# Editing a minibinder against a cytochrome b5 domain protein

The target is a cytochrome b5 heme-binding domain-containing protein from Sordariomycetes.

Target sequence: MTARPSVTATDEPRSIDRFTPDSRVSPRAVHVFTHSSTMSNQYSVADVAKHKDESNGMWIIVDSGVYDITNFLDEHPGGPKILKRMAGKDSSKQFWKYHNEKVLEKYGDKLKVGTVKEQAKL

Starting binder: MKMTRKEIIEEMAKYVEKFIKYDEEELINDLAWGVDFEMEENGILDEYDEEEIVEELREKVEEKKAAQ

Here is the predicted structure of the unmutated complex.
Amino acid sequence: MTARPSVTATDEPRSIDRFTPDSRVSPRAVHVFTHSSTMSNQYSVADVAKHKDESNGMWIIVDSGVYDITNFLDEHPGGPKILKRMAGKDSSKQFWKYHNEKVLEKYGDKLKVGTVKEQAKL
Amino acid sequence: MKMTRKEIIEEMAKYVEKFIKYDEEELINDLAWGVDFEMEENGILDEYDEEEIVEELREKVEEKKAAQ
């Protein structure tokens, strides 16, 4: 009813703009949820436990955060073995024994895939 | 085949060169975690003494930094 479609009088609204939706939707599921849509993904401990090798992805729990460390193995100064051992597990105590918040601040945003469902707080 | 304390420390020391640009204390702590882990996996965790291990690792880190 309003005569606001004047916007279309500009020829800008063509959706064709070589706008090709890329294949983010199905890129081998490497980033199944690259949408950090306002919902954080929540995982049970059992969900995380399935991610304990390179084929399934290696995830660790630190406090309430779940981190995908699969592509971080070669960047860990303590070697890849310890990360592989922690994969699928809660590594909070060992992590804080040897690290501080700077490590999570440095890598956390890039590696975090969600939070733990049971104790997502804290 | 189980590793000895010496072998574990030498394996961890191999990462010093790769990560030499890390903050020294952060690097030493990461390496110490690696030693702790490997000693447990090799059934010799009772040989882990944090002060001794940290000092051995610090010597290796400082040697590499001085050679820079």
């Amino acid at each position: 009813m309003t005569a606001r479609p004047s916007v279309t009088a500009t020829d800008e609204p063509r959706s064709i703009d070589r706008f090709t939706p890329d294949s983010r939707v199905s890129p081998r599921a490497v980033h199944v949820f690259t949408h950090s849509s306002t919902m954080s993904n929540q995982y049970s401990v059992a969900d995380v436990a399935k991610h304990k090798d390179e084929s399934n992805g290696m995830w660790i729990i630190v406090d309430s955060g779940v981190y995908d460390i699969t592509n971080f193995l070669d960047e860990h100064p303590g070697g890849p073995k310890i990360l592989k051992r922690m994969a699928g597990k809660d590594s909070s105590k060992q992590f804080w024994k040897y690290h501080n918040e700077k490590v999570l601040e440095k890598y956390g945003d890039k590696l975090k895939v969600g939070t733990v469902k049971e104790q997502a707080k804290l | 085949m189980k590793m000895t304390r010496k072998e574990i420390i030498e394996e961890m020391a191999k990462y010093v060169e790769k990560f030499i640009k890390y903050d020294e204390e952060e690097l030493i702590n990461d390496l110490a975690w690696g030693v702790d882990f490997e000693m447990e996996e090799n059934g010799i965790l009772d040989e882990y003494d944090e002060e001794e291990i940290v000092e051995e690792l610090r010597e290796k880190v400082e040697e590499k930094k001085a050679a820079q």

Every structure and binding outcome here is computed, with no experimental measurement behind it.

## D36->E

Q: Does D36->E weaken predicted binding?

A: No, binding looks unaffected. In binder helix 2, either acid forms a salt bridge with target K97 and a hydrogen bond with target Y98. The starting binder remains the parent sequence.

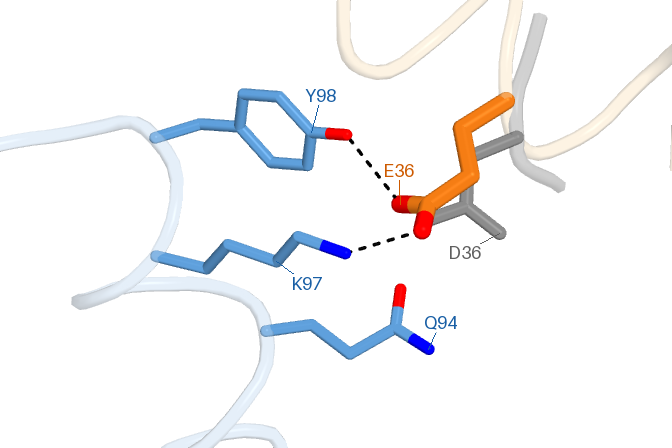
D36->E beside target Q94, K97 and Y98, with the old side chain gray, the new one orange and target residues blue. Each close-up shows one of several predicted models, with close polar atoms joined by dashes; the discussion ignores those that don't recur across predictions.

## E26->W, D30->E, F37->L

Q: Are these helix 2 edits positive, negative or null for predicted affinity?

A: Null, most likely, so they are dropped. W26 trades a salt bridge with target K106 for packing against target P77, H99, V103 and Y107. E30 adds a hydrogen bond to target H76, and L37 still meets target I82 and R85. Gains and losses may cancel.

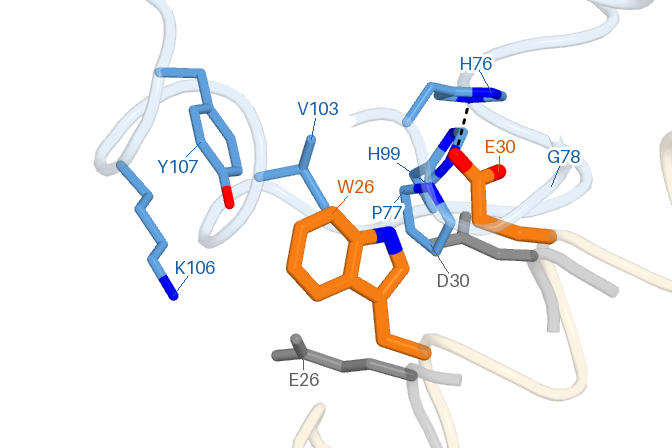
D30->E and E26->W near target H76, P77, H99, V103, K106 and Y107.

## D30->S, D36->E, I44->L

Q: Quick check on this mutant: predicted gain, loss or wash?

A: Gain, and it becomes the parent sequence. S30 stays against target P77 but lets go of target H99. E36 keeps its contacts, and loop position 44 has no lasting ones either way. D36->E alone is neutral, suggesting the other edits matter, but the contacts do not explain how.

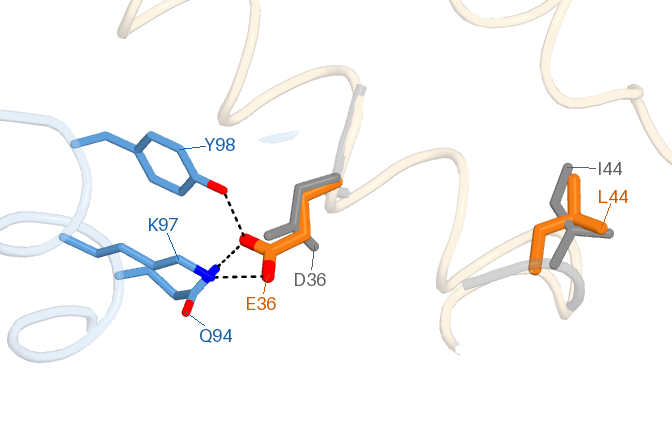
D36->E and I44->L, with target Q94, K97 and Y98.

## E41->Q

Q: Is E41->Q predicted to bind worse than the parent sequence?

A: No, it is equivalent, and is not kept. Removing this helix 2 charge costs a salt bridge with target R85, which apparently contributes little.

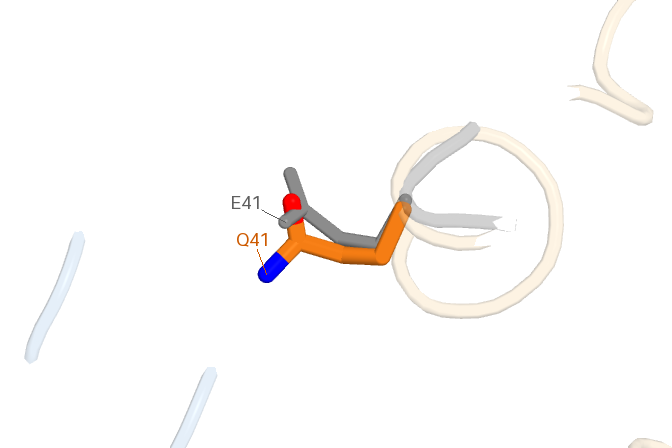
E41->Q, with the old binder laid onto the new pose.

## K18->S, S30->F, F37->G

Q: Do these edits weaken predicted binding?

A: Yes, greatly, and the mutant cannot be placed reliably on the target. In the parent sequence, which stays, K18 hydrogen-bonds to the target's D74 backbone, S30 rests on target P77, and F37 covers target I82 and R85. Crowding at 30 or lost packing at 37 could be responsible, but no edit is isolated.

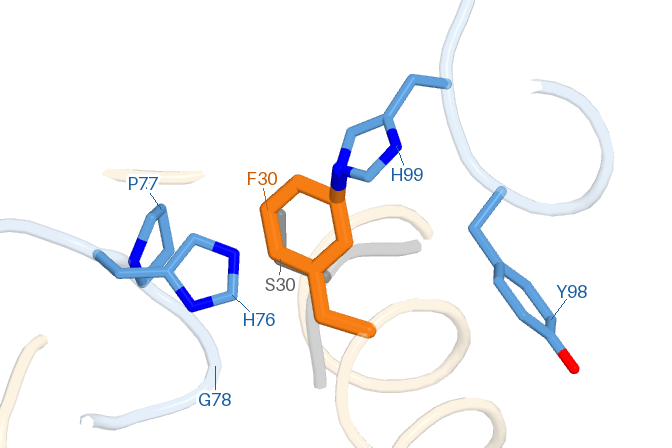
S30->F among target H76, P77, G78, Y98 and H99.

## F19->Y, L31->V, F37->W

Q: How does this mutant rate for predicted affinity: positive, negative or null?

A: Null, most likely, and it is set aside. Y19, in helix 1, retains packing on target E75, H76 and P77 and bonds to the target's D74 backbone. W37 additionally reaches target K81, while position 31 remains peripheral. Lost polar contacts, including binder K18's, may offset the additions.

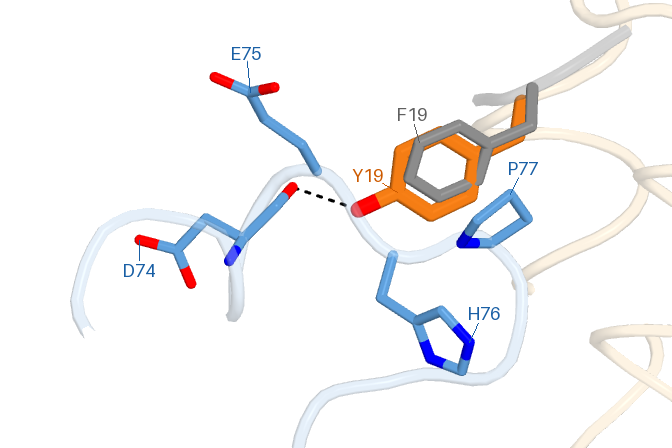
F19->Y beside target D74, E75, H76 and P77.

## A32->E

Q: Is A32->E a predicted gain, loss or wash?

A: Wash, so A32 stays. Both side chains lie against target Y98 from helix 2, and binder Y48 loses its hydrogen bond to that tyrosine at no evident cost.

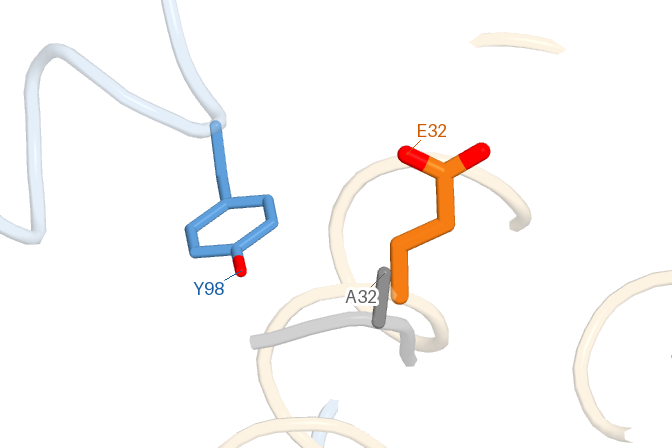
A32->E next to target Y98.

## Y15->F

Q: Is Y15->F expected to bind worse than the parent sequence?

A: No, it is equivalent, and Y15 stays. Either ring in helix 1 covers target G79 and P80, so the hydroxyl seems dispensable.

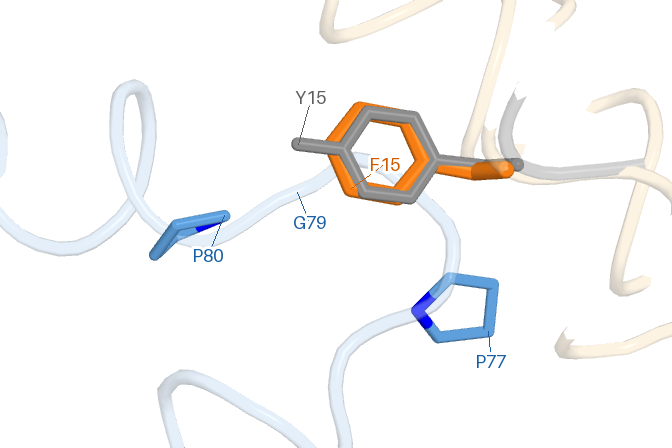
Y15->F near target P77, G79 and P80.

## F19->Q, E26->D, L31->D

Q: Do these edits weaken modelled binding?

A: Yes, severely. No dependable pose emerges, and the edits are discarded. They remove the ring lying on target E75, H76 and P77, shorten the acid paired with target K106, and put a charge near target P77 and G78. Replacing hydrophobic side chains could disturb the interface or the binder's fold.

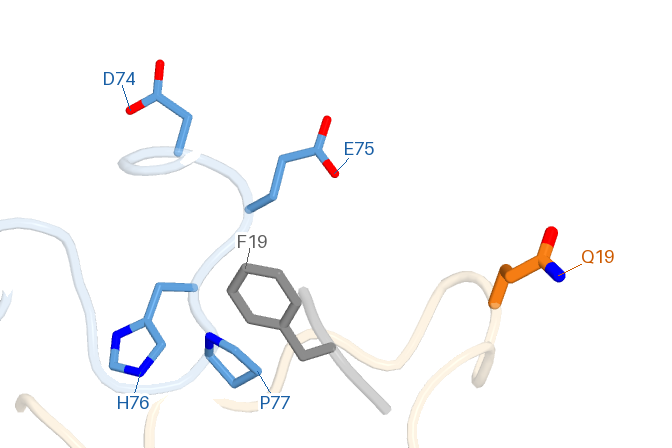
F19->Q laid onto the earlier design's pose, with target D74, E75, H76 and P77.

## S30->N, E36->R, E50->D

Q: Are these edits positive, negative or null for computed affinity?

A: Negative, most likely, so the parent sequence stands. N30 gains a hydrogen bond to target H99, but R36 loses the bonds to target K97 and Y98, and D50 in helix 3 gives up a marginal contact. Binder A32 and Y48 also leave target Y98. Repulsion between R36 and target K97 is one plausible contributor.

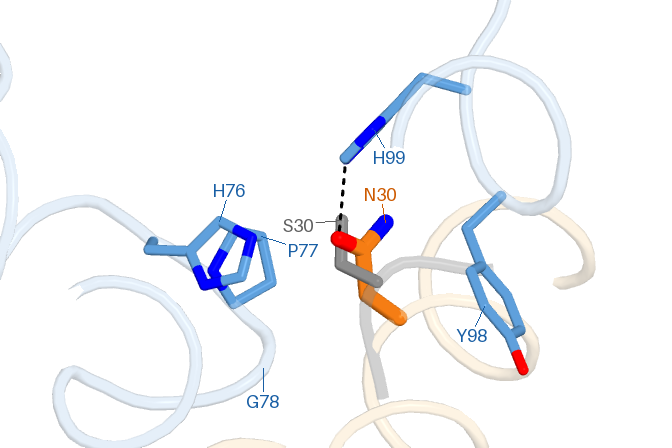
S30->N among target H76, P77, G78, Y98 and H99.

## E26->V, L27->F, E36->L

Q: Quick check on these helix 2 edits: predicted gain, loss or wash?

A: Loss, and they are dropped. The mutant's placement is uncertain, but V26 and L36 cannot form the former salt bridges with target K106 and K97. F27 also adds bulk near target P77. Any of these changes might contribute.

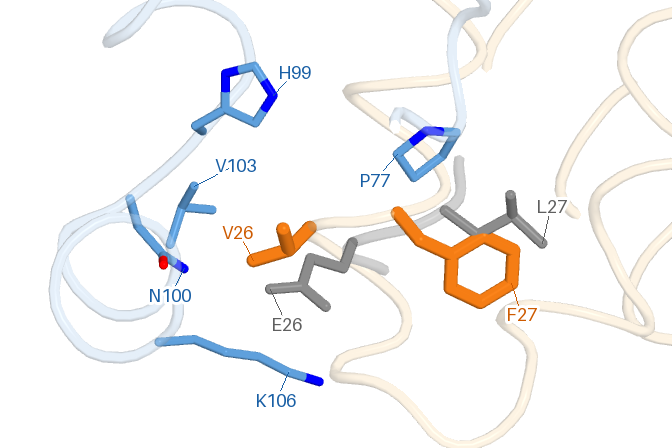
E26->V and L27->F near target P77, H99, N100, V103 and K106.

## N29->G

Q: Is N29->G predicted to bind worse than the parent sequence?

A: No, it is far better, and becomes the parent sequence. N29 presses against target Y98, whereas G29 only grazes target Y98 and H99. Binder E26 takes over from Y22 in hydrogen-bonding to target Y107, and binder L27 settles on target P77. Glycine usually destabilizes helices, but removing this side chain may let helix 2 seat better.

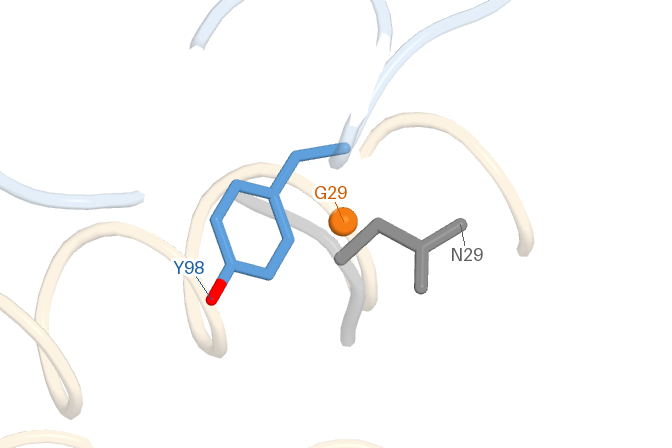
N29->G beside target Y98.

## Y22->F, E26->Q, F37->L

Q: Do these edits weaken predicted binding?

A: Yes, they do, and none is kept. Loop residue F22 lacks the hydroxyl that bonds to the target's E75 backbone. Q26 still touches target V103 but loses target K106 and Y107. L37 keeps the same partners, so the missing polar bonds seem the likelier cause.

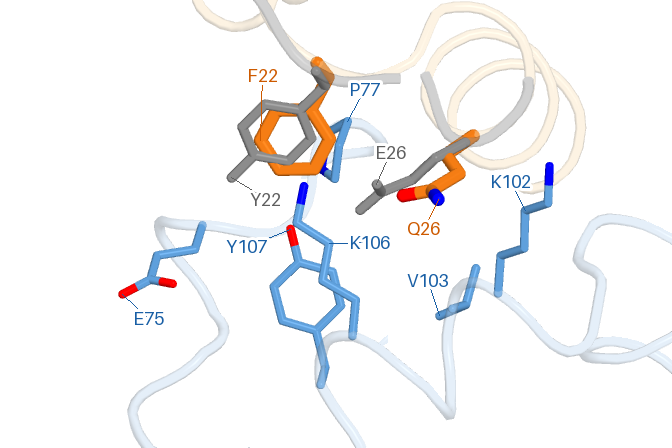
E26->Q and Y22->F near target E75, P77, V103, K106 and Y107.

## E26->I

Q: Is E26->I positive, negative or null for predicted affinity?

A: Negative, most likely, so E26 stays. I26 lies against target K102 and V103 but forfeits the salt bridge with target K106 and both packing and hydrogen bonding with target Y107. Those contacts probably matter, though tryptophan's broader packing may compensate in the earlier E26->W mutant.

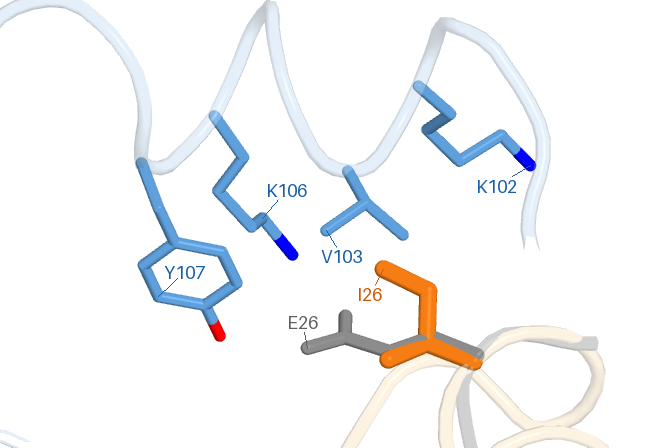
E26->I beside target K102, V103, K106 and Y107.

## E26->A, F37->L, E38->F

Q: Is this mutant a predicted gain, loss or wash?

A: A large loss, and it is discarded. A26 and L37 preserve their packing, but position 26 loses its polar bonds to target K106 and Y107. F38, in helix 2, gives up a salt bridge with target K81 and finds no stable partner. Losing both acids may explain the size of the drop.

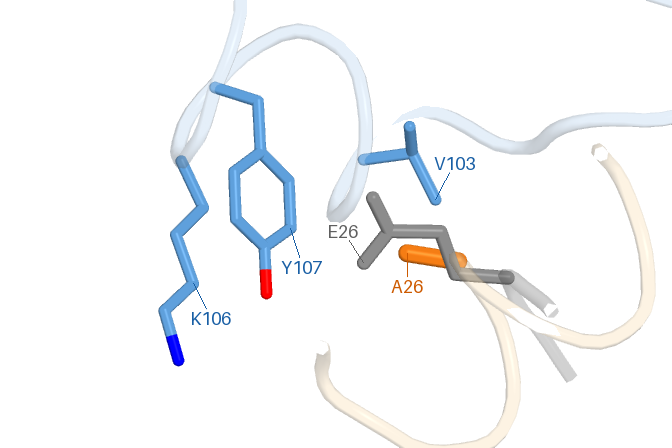
E26->A beside target V103, K106 and Y107.

## M12->F, K14->G, K18->R

Q: Is this helix 1 mutant expected to bind worse than the parent sequence?

A: No, it is better, and its edits are kept. F12 meets target G78 as methionine does, and position 14 stays off the interface. R18 turns a glancing contact into a hydrogen bond with the target's D74 backbone, while binder Y15 also reaches target G78. A closer fit is plausible, but no single edit can be credited.

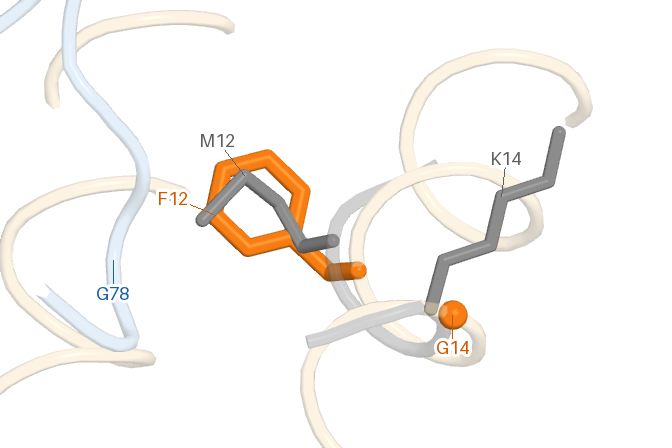
M12->F and K14->G with target G78, the old binder laid onto the new pose.

## The resulting design

Best design overall: MKMTRKEIIEEFAGYVERFIKYDEEELIGSLAWGVEFEMEENGLLDEYDEEEIVEELREKVEEKKAAQ

It carries M12->F, K14->G, K18->R, N29->G, D30->S, D36->E and I44->L. It is predicted to bind far better than the starting binder, with a confidently modelled interface.

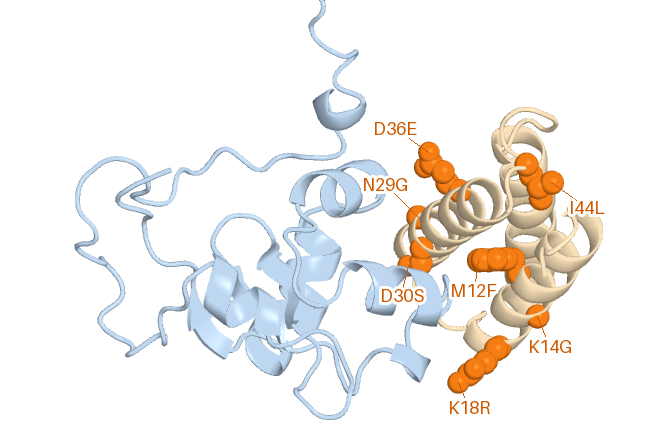
The final complex, with the target pale blue, the binder pale orange and side chains that differ from the start as orange spheres.

## What this target wants

The predictions favor aromatic binder residues at 12, 15, 19 and 22 along target E75 to G79, with binder R18 reaching the target's D74 backbone. In helix 2, they favor small residues: glycine at 29, the clearest single improvement, and, less certainly, serine at 30.

Binder W33, never edited, spans target I82, L83, Q94, F95, Y98 and H99. Binder position 37 appears to suit a sizeable hydrophobic side chain. Acids at binder 26, 36 and 38 complement target K106, K97 and K81, with the best evidence for glutamate at 26.

The predictions disfavor isoleucine at 26. On the weaker evidence of combined edits, they also argue against removing several of those acids, phenylalanine at 30, glycine at 37, and replacing the hydrophobic residues at 19 and 31 with glutamine and aspartate.